# Antibody mutations at a charged and aromatic site on a WYL domain-containing protein

A surface that mixes aromatic rings with charges of both signs poses a chemical problem: a binder must cover the nonpolar groups while leaving each charge with a partner or with water. The site considered here, on a bacterial WYL domain-containing protein, places a helical stretch with basic and aromatic residues beside an acidic strand and loop.

Target sequence: MVHLKVRFNRRAAFRVYDELNTNITEDEDGNLYTEIEIPNDYNLYNYVFFFGDLVEVLEPEEIRIKIKKMINKIAQKYIT

Starting antibody Fv: VH: EVQLQESGPSLVKPSQTLSLTCSVTGDSVTSQRWSWIRKFPGNKLEYMGYISKKGDTLYHPSLKSRISITRDTSKNQYYLQLNSVTTEDTATYYCASLLFDVWGAGTTVTVSS VL: DIVLTQSPATLSVTPGDSVSLSCRASQSIDHFLHWYQQKSHESPRLLIKYVKFLMSGIPSRFSGSGSGTDFTLSINSVETEDFGMYFCQQSETKLVTFGGGTKLEIK

Computed backbone of the complex, before any changes:
Amino acid sequence: MVHLKVRFNRRAAFRVYDELNTNITEDEDGNLYTEIEIPNDYNLYNYVFFFGDLVEVLEPEEIRIKIKKMINKIAQKYIT
Amino acid sequence: EVQLQESGPSLVKPSQTLSLTCSVTGDSVTSQRWSWIRKFPGNKLEYMGYISKKGDTLYHPSLKSRISITRDTSKNQYYLQLNSVTTEDTATYYCASLLFDVWGAGTTVTVSS
Amino acid sequence: DIVLTQSPATLSVTPGDSVSLSCRASQSIDHFLHWYQQKSHESPRLLIKYVKFLMSGIPSRFSGSGSGTDFTLSINSVETEDFGMYFCQQSETKLVTFGGGTKLEIK
């Protein structure tokens, strides 16, 4: 299990509030901040890719690096 | 279970201020964003605005000069104030939750001399 | 702001018919489109979020499709409880907007 700090784009609100039972705070633009516990395995990637560009993992840095590496691998499949 | 109930006058004279209350049960008025929406004769819906978790507001541009959304945490209520009403403000007014999955029953307000 | 145009304005059908209701956006709203039902003397009810995801308790005869600017709500075999108003609503922008509605009525 890993503890994540995450930011969701305001456009994901219908899913975030419907699906997360966590303490959620908003910024002035309506972006949603919360913390989640998730297995540090492929479930983490499934979660991130479900939201696409509507989610950003803010902490911890090691997870941000792991996501970046996976995204780069995926992007290589579409360059040509 | 979240429930919303609108209350206020059913008749308001032109140029007066329309004041409505939404009573929130099953949740705190500070727990999420709360909205006001109105339905005109002819079944047109207009999103009027919201008050956020932190108390910030967003208003429809056409209403921005006349609208105020506020809340009272001790009464667990939030409010709509619409100044300088005309007959074109005749509508059914709804309060609604963040996800628009919970709505009040609506209150019909007629603006007439 | 984003204008949502619903068509037809009125759709008269017999129970058992299958129908499609259209919502067109003035600019792309990706998949940030939601559908509501409002029966006479009731408040609106959220049916479908994000184009195609049915809310809990909504019958499977309801479905949604589309992306970008063109969206469709489909009802397979209309039942008597389905008559009423249907609204689309976009959440692409901070200021959400609703479509003008389609009235589904008995023929």

All structures and binding outcomes are computed predictions, not experimental findings. Numbering runs sequentially along each chain. Each candidate is built from and compared with the reference, the best design so far. The starting design, which has no reliably predicted binding mode, is the first reference.

## 1. Heavy-chain Lys54 and light-chain Lys94

For the candidate with heavy-chain p.Lys54Asn and light-chain p.Lys94Arg, the predicted strength of binding shrinks. The first mutation removes a positive charge and the second reshapes one. Neither candidate nor reference can be placed reliably on the target, so contacts offer no explanation. Both mutations are dropped.

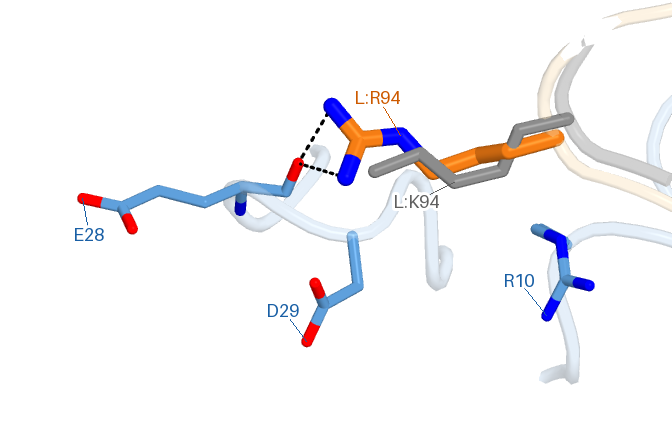
Light-chain p.Lys94Arg, with the old side chain in gray, the new one in orange, and target Arg10, Glu28 and Asp29 in blue. In every panel, a dashed line is a polar contact in that particular model; the description keeps to bonds found in a majority of the models.

## 2. Heavy-chain Lys54 and Phe100

After heavy-chain p.Lys54Arg and p.Phe100His, predicted affinity for the target is greatly improved. A defined complex emerges, with heavy-chain Arg54 against target Asp27 and Glu28 and heavy-chain His100 against target Tyr17. The broad guanidinium group plausibly suits the acidic patch, and imidazole offers a smaller, more polar ring, but their contributions cannot be separated. This candidate becomes the reference.

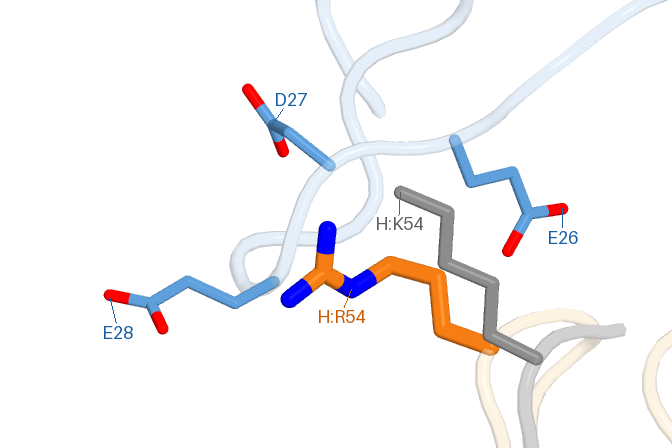
Heavy-chain p.Lys54Arg with target Glu26, Asp27 and Glu28.

## 3. Heavy-chain Leu99 and light-chain Tyr50

With heavy-chain p.Leu99Tyr and light-chain p.Tyr50Leu, the binder is predicted to be tighter than the reference. Heavy-chain Tyr99 meets target Ala13, Phe14 and Tyr17 as leucine does, but presents an aromatic face. Light-chain Leu50 touches only target Arg15, giving up tyrosine's packing against target Ala12 and Phe14 and its hydrogen bonds to the helix backbone. Better ring packing may outweigh those losses, or the smaller leucine may ease the fit. Both mutations are carried forward.

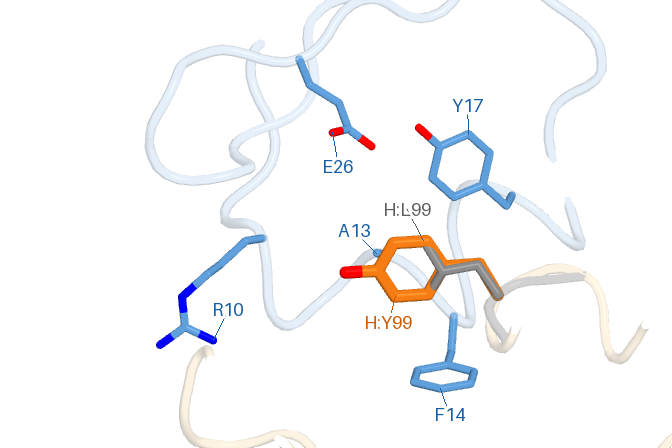
Heavy-chain p.Leu99Tyr with target Ala13, Phe14 and Tyr17.

## 4. Heavy-chain Tyr99 and light-chain Phe32

Combining heavy-chain p.Tyr99His with light-chain p.Phe32Tyr seems to diminish modelled affinity. Heavy-chain His99 still reaches target Ala13, Phe14 and Tyr17, though with less nonpolar surface. Light-chain Tyr32 keeps target Arg11 but loses target Leu54, while light-chain Glu92 gains packing and a backbone hydrogen bond with that arginine. Either mutation could be responsible, and neither is kept.

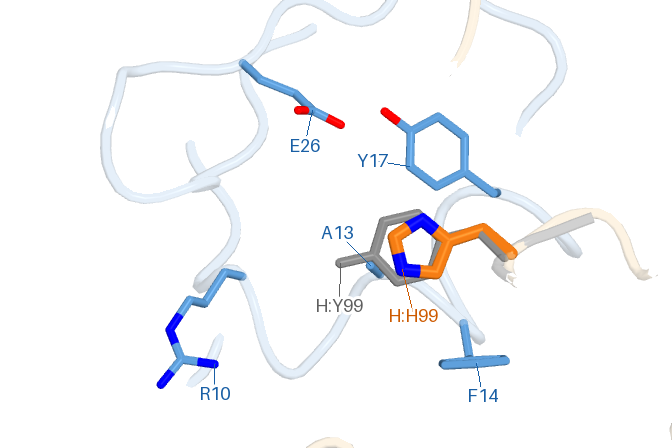
Heavy-chain p.Tyr99His with target Ala13, Phe14 and Tyr17.

## 5. Light-chain Ser91

For the light-chain p.Ser91Arg candidate, the computed strength of binding shrinks sharply. Serine sits against target Phe14, whereas arginine makes a backbone hydrogen bond with target Arg10 in a different binding orientation. A long, charged side chain probably cannot be accommodated beside the phenyl ring. Serine stays.

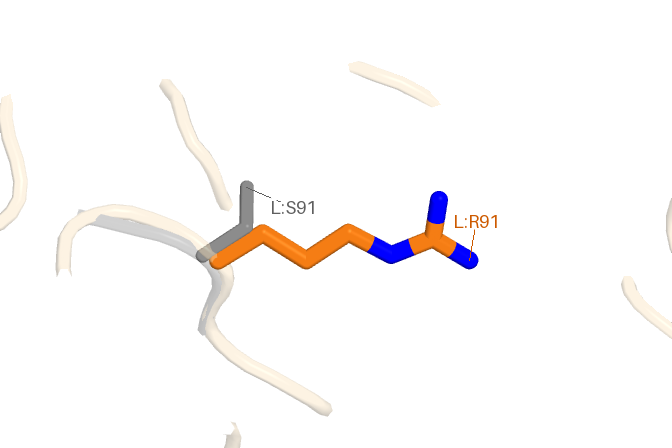
Light-chain p.Ser91Arg, with the previous binder overlaid on the new pose and no target residue near enough to draw.

## 6. Light-chain His34

After light-chain p.His34Thr, predicted affinity is greatly reduced. Histidine rests against target Phe14, but threonine makes no lasting target contact and the antibody docks differently. The short, branched side chain appears unable to replace the ring as a wall around target Phe14. The reference stands.

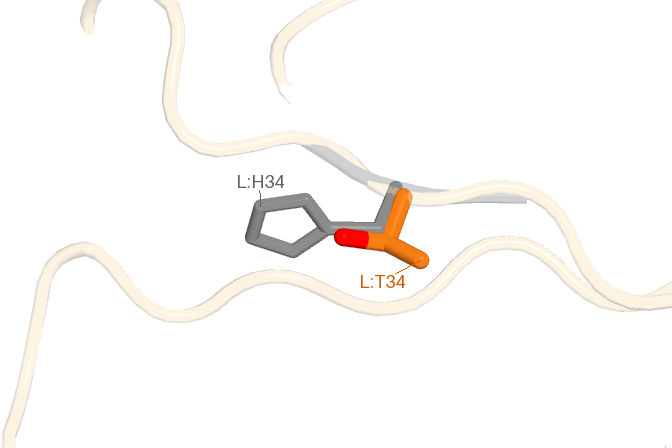
Light-chain p.His34Thr, with the previous binder superimposed on the new pose and no target residue within drawing range.

## 7. Heavy-chain Arg33

Heavy-chain p.Arg33Lys seems to diminish computed affinity. Arginine forms a salt bridge with target Glu26, which lysine only grazes. A new hydrogen bond from light-chain Lys94 to the backbone of target Glu28 does not compensate. Because the charge is conserved, arginine's reach and hydrogen-bonding geometry are the likely advantages. Arginine is retained.

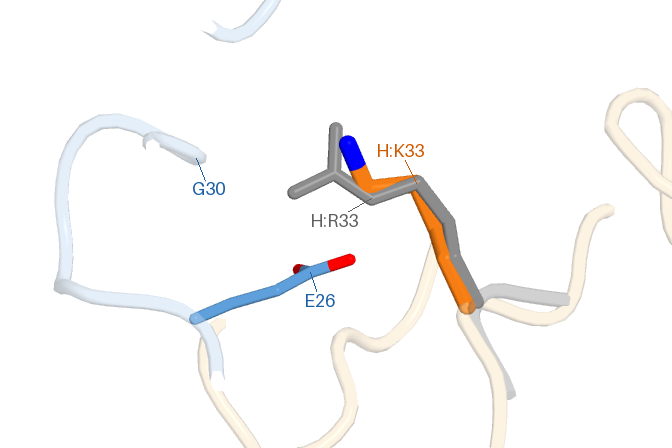
Heavy-chain p.Arg33Lys with target Glu26 and Gly30.

## 8. Heavy-chain Arg54 and Tyr99

For the candidate with heavy-chain p.Arg54Lys and p.Tyr99Met, the expected strength of binding falls steeply. Lysine merely brushes target Glu26 and Asp27, in place of arginine's packing against target Asp27 and Glu28. Methionine keeps tyrosine's partners but lacks its rigid ring. Heavy-chain Lys53 also loses its packing against target Tyr17, and heavy-chain Asp56 approaches target Glu28, a potentially repulsive pairing. The cost cannot be assigned to one mutation, and both are discarded.

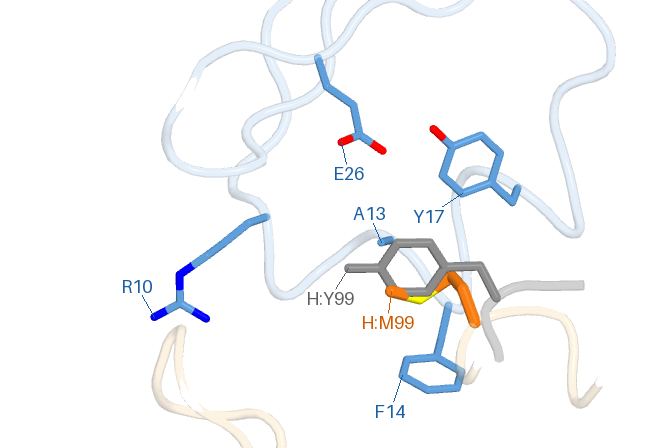
Heavy-chain p.Tyr99Met with target Ala13, Phe14 and Tyr17.

## 9. Heavy-chain Arg33 and Tyr99

With heavy-chain p.Arg33His and p.Tyr99Ile, the binder is predicted to be looser than the reference. Histidine replaces the salt bridge to target Glu26 with a hydrogen bond. Isoleucine preserves contact with target Ala13, Phe14 and Tyr17, and light-chain Lys49 now touches target Phe14. Weaker charge pairing, loss of the tyrosine ring, or both may explain the decline. Neither mutation is adopted.

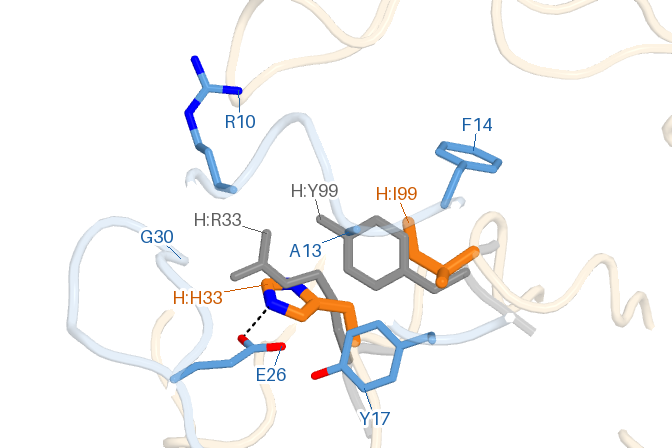
Heavy-chain p.Tyr99Ile and p.Arg33His with target Ala13, Phe14, Tyr17 and Glu26.

## 10. Light-chain His34

Light-chain p.His34Gly seems to diminish predicted affinity. Removing the side chain removes its contact with target Phe14, although light-chain Lys49 gains one. The penalty is milder than with threonine, perhaps because an empty space disturbs the interface less than an ill-fitting branch. Histidine stays.

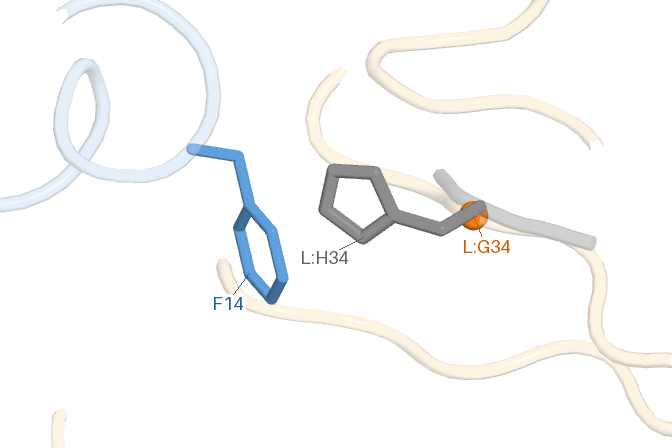
Light-chain p.His34Gly with target Phe14.

## 11. Heavy-chain Tyr99

For the heavy-chain p.Tyr99Asn candidate, the modelled strength of binding shrinks greatly. Asparagine retains target Tyr17 but loses target Ala13 and Phe14, and heavy-chain Lys53 no longer lies against target Tyr17. New contacts of heavy-chain Asp56 with target Glu28 and light-chain Lys49 with target Phe14 do not make up the difference. This isolated mutation suggests that the position needs a large, mostly nonpolar side chain to span the helix face. Tyrosine is kept.

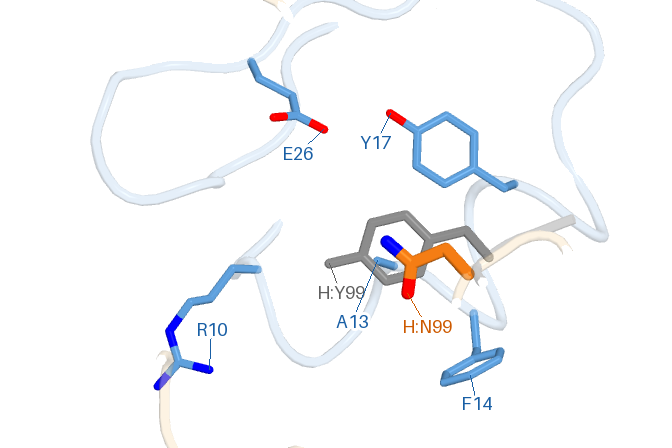
Heavy-chain p.Tyr99Asn with target Ala13, Phe14 and Tyr17.

## 12. Heavy-chain Tyr99 and light-chain Phe32

After heavy-chain p.Tyr99Asp and light-chain p.Phe32Tyr, predicted affinity is severely reduced. In the reference, the heavy-chain tyrosine covers target Ala13, Phe14 and Tyr17 and the light-chain phenylalanine meets target Arg11 and Leu54, but the candidate yields no dependable complex. Candidate 4 shares the light-chain mutation and suffers less, so aspartate appears less suitable than histidine, probably because burying a carboxylate against nonpolar groups is costly. Both mutations are dropped.

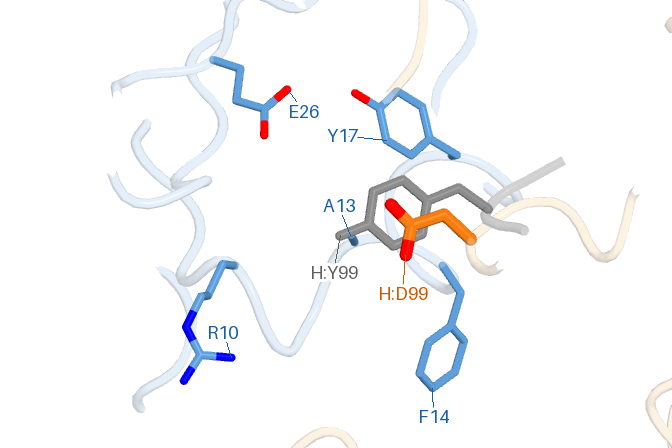
Heavy-chain p.Tyr99Asp with target Ala13, Phe14 and Tyr17.

## 13. Heavy-chain Arg33 and light-chain Lys94

With heavy-chain p.Arg33Leu and light-chain p.Lys94Arg, binding is expected to be far looser than in the reference. Leucine cannot form a salt bridge and scarcely reaches target Glu26. Light-chain Arg94 stays against target Arg10 but loses lysine's salt bridge with target Asp29. Heavy-chain Lys53 trades its packing against target Tyr17 for a backbone hydrogen bond with target Glu26. The lost ion pairs are a plausible joint cause, and the reference stands.

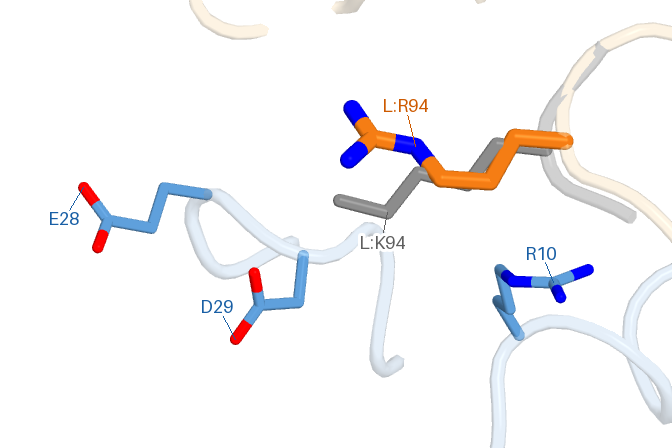
Light-chain p.Lys94Arg with target Arg10, Glu28 and Asp29.

## 14. Light-chain Val96

Light-chain p.Val96Phe seems to enhance predicted affinity. Valine makes no persistent target contact, whereas phenylalanine reaches target Phe14. Light-chain Lys49 also gains contact with that ring, but does so in several weaker candidates too, so the likelier explanation is that the larger aromatic side chain fills unused space. This candidate becomes the reference.

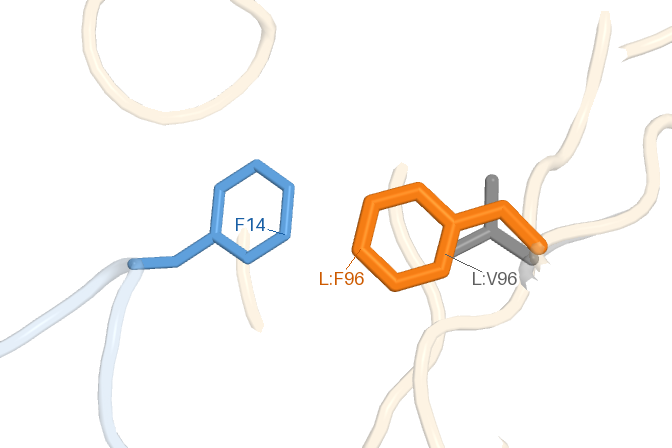
Light-chain p.Val96Phe with target Phe14.

## 15. Heavy-chain Arg33 and light-chain His34

For the candidate with heavy-chain p.Arg33Lys and light-chain p.His34Phe, the computed strength of binding shrinks. The salt bridge to target Glu26 disappears. Light-chain Phe34 still meets target Phe14, but light-chain Leu46 and Lys49 no longer do, and the lysine also loses its packing against target Asp18. Since the heavy-chain mutation is unfavorable alone in candidate 7, the effect of phenylalanine remains uncertain. Neither is retained.

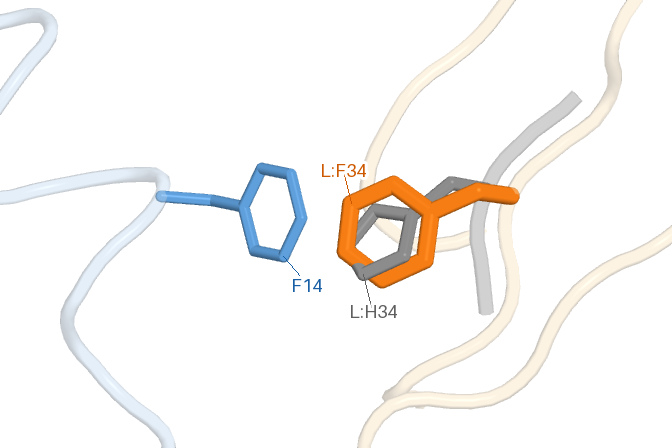
Light-chain p.His34Phe with target Phe14.

## 16. Light-chain Ser91

After light-chain p.Ser91Lys, expected affinity is greatly reduced. Serine lies against target Phe14, and with lysine in its place no binding mode can be assigned with confidence. As with arginine, excess length and buried charge are both possible causes. The mutation is discarded.

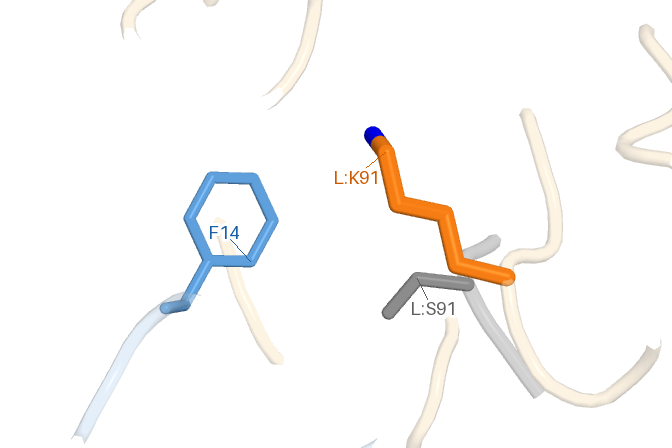
Light-chain p.Ser91Lys with target Phe14.

## The resulting design and what the site favors

Candidate 14 is the best design overall, with a confidently modelled interface and far stronger predicted binding than the start. It carries heavy-chain p.Lys54Arg, p.Leu99Tyr and p.Phe100His, and light-chain p.Tyr50Leu and p.Val96Phe.

Final sequence: VH: EVQLQESGPSLVKPSQTLSLTCSVTGDSVTSQRWSWIRKFPGNKLEYMGYISKRGDTLYHPSLKSRISITRDTSKNQYYLQLNSVTTEDTATYYCASLYHDVWGAGTTVTVSS VL: DIVLTQSPATLSVTPGDSVSLSCRASQSIDHFLHWYQQKSHESPRLLIKLVKFLMSGIPSRFSGSGSGTDFTLSINSVETEDFGMYFCQQSETKLFTFGGGTKLEIK

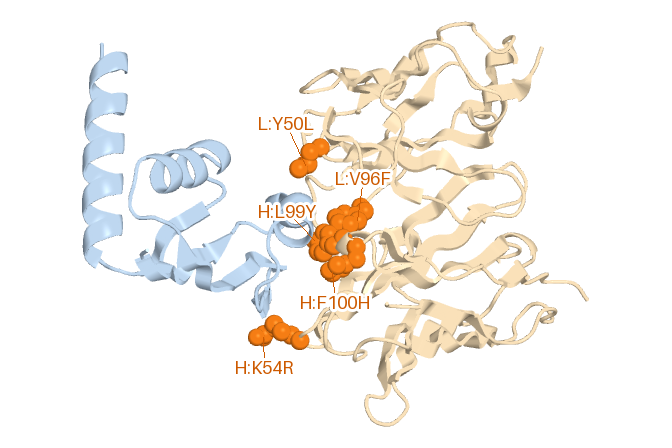
The final complex, with the target in pale blue, the binder in pale orange, and side chains that differ from the start as orange spheres.

The predictions favor a binder that encloses target Phe14 and covers target Tyr17. Around the former, the light chain does best with a small Ser91, a ring at His34 and an aromatic Phe96, supported by framework Leu46 and Lys49. Heavy-chain Tyr99 spans both target rings, while heavy-chain His100 and Lys53 flank target Tyr17.

Around this core, the predictions favor charges matched in geometry as well as sign. Heavy-chain Arg33 pairs with target Glu26, and heavy-chain Arg54 lies along target Asp27 and Glu28. Light-chain Lys49, Glu92 and Lys94 pair with target Asp18, Arg11 and Asp29, respectively.

The predictions disfavor long cationic side chains at light-chain position 91, small residues at light-chain position 34, and short polar or acidic ones at heavy-chain position 99. They also argue against treating lysine and arginine as interchangeable, most clearly at heavy-chain position 33.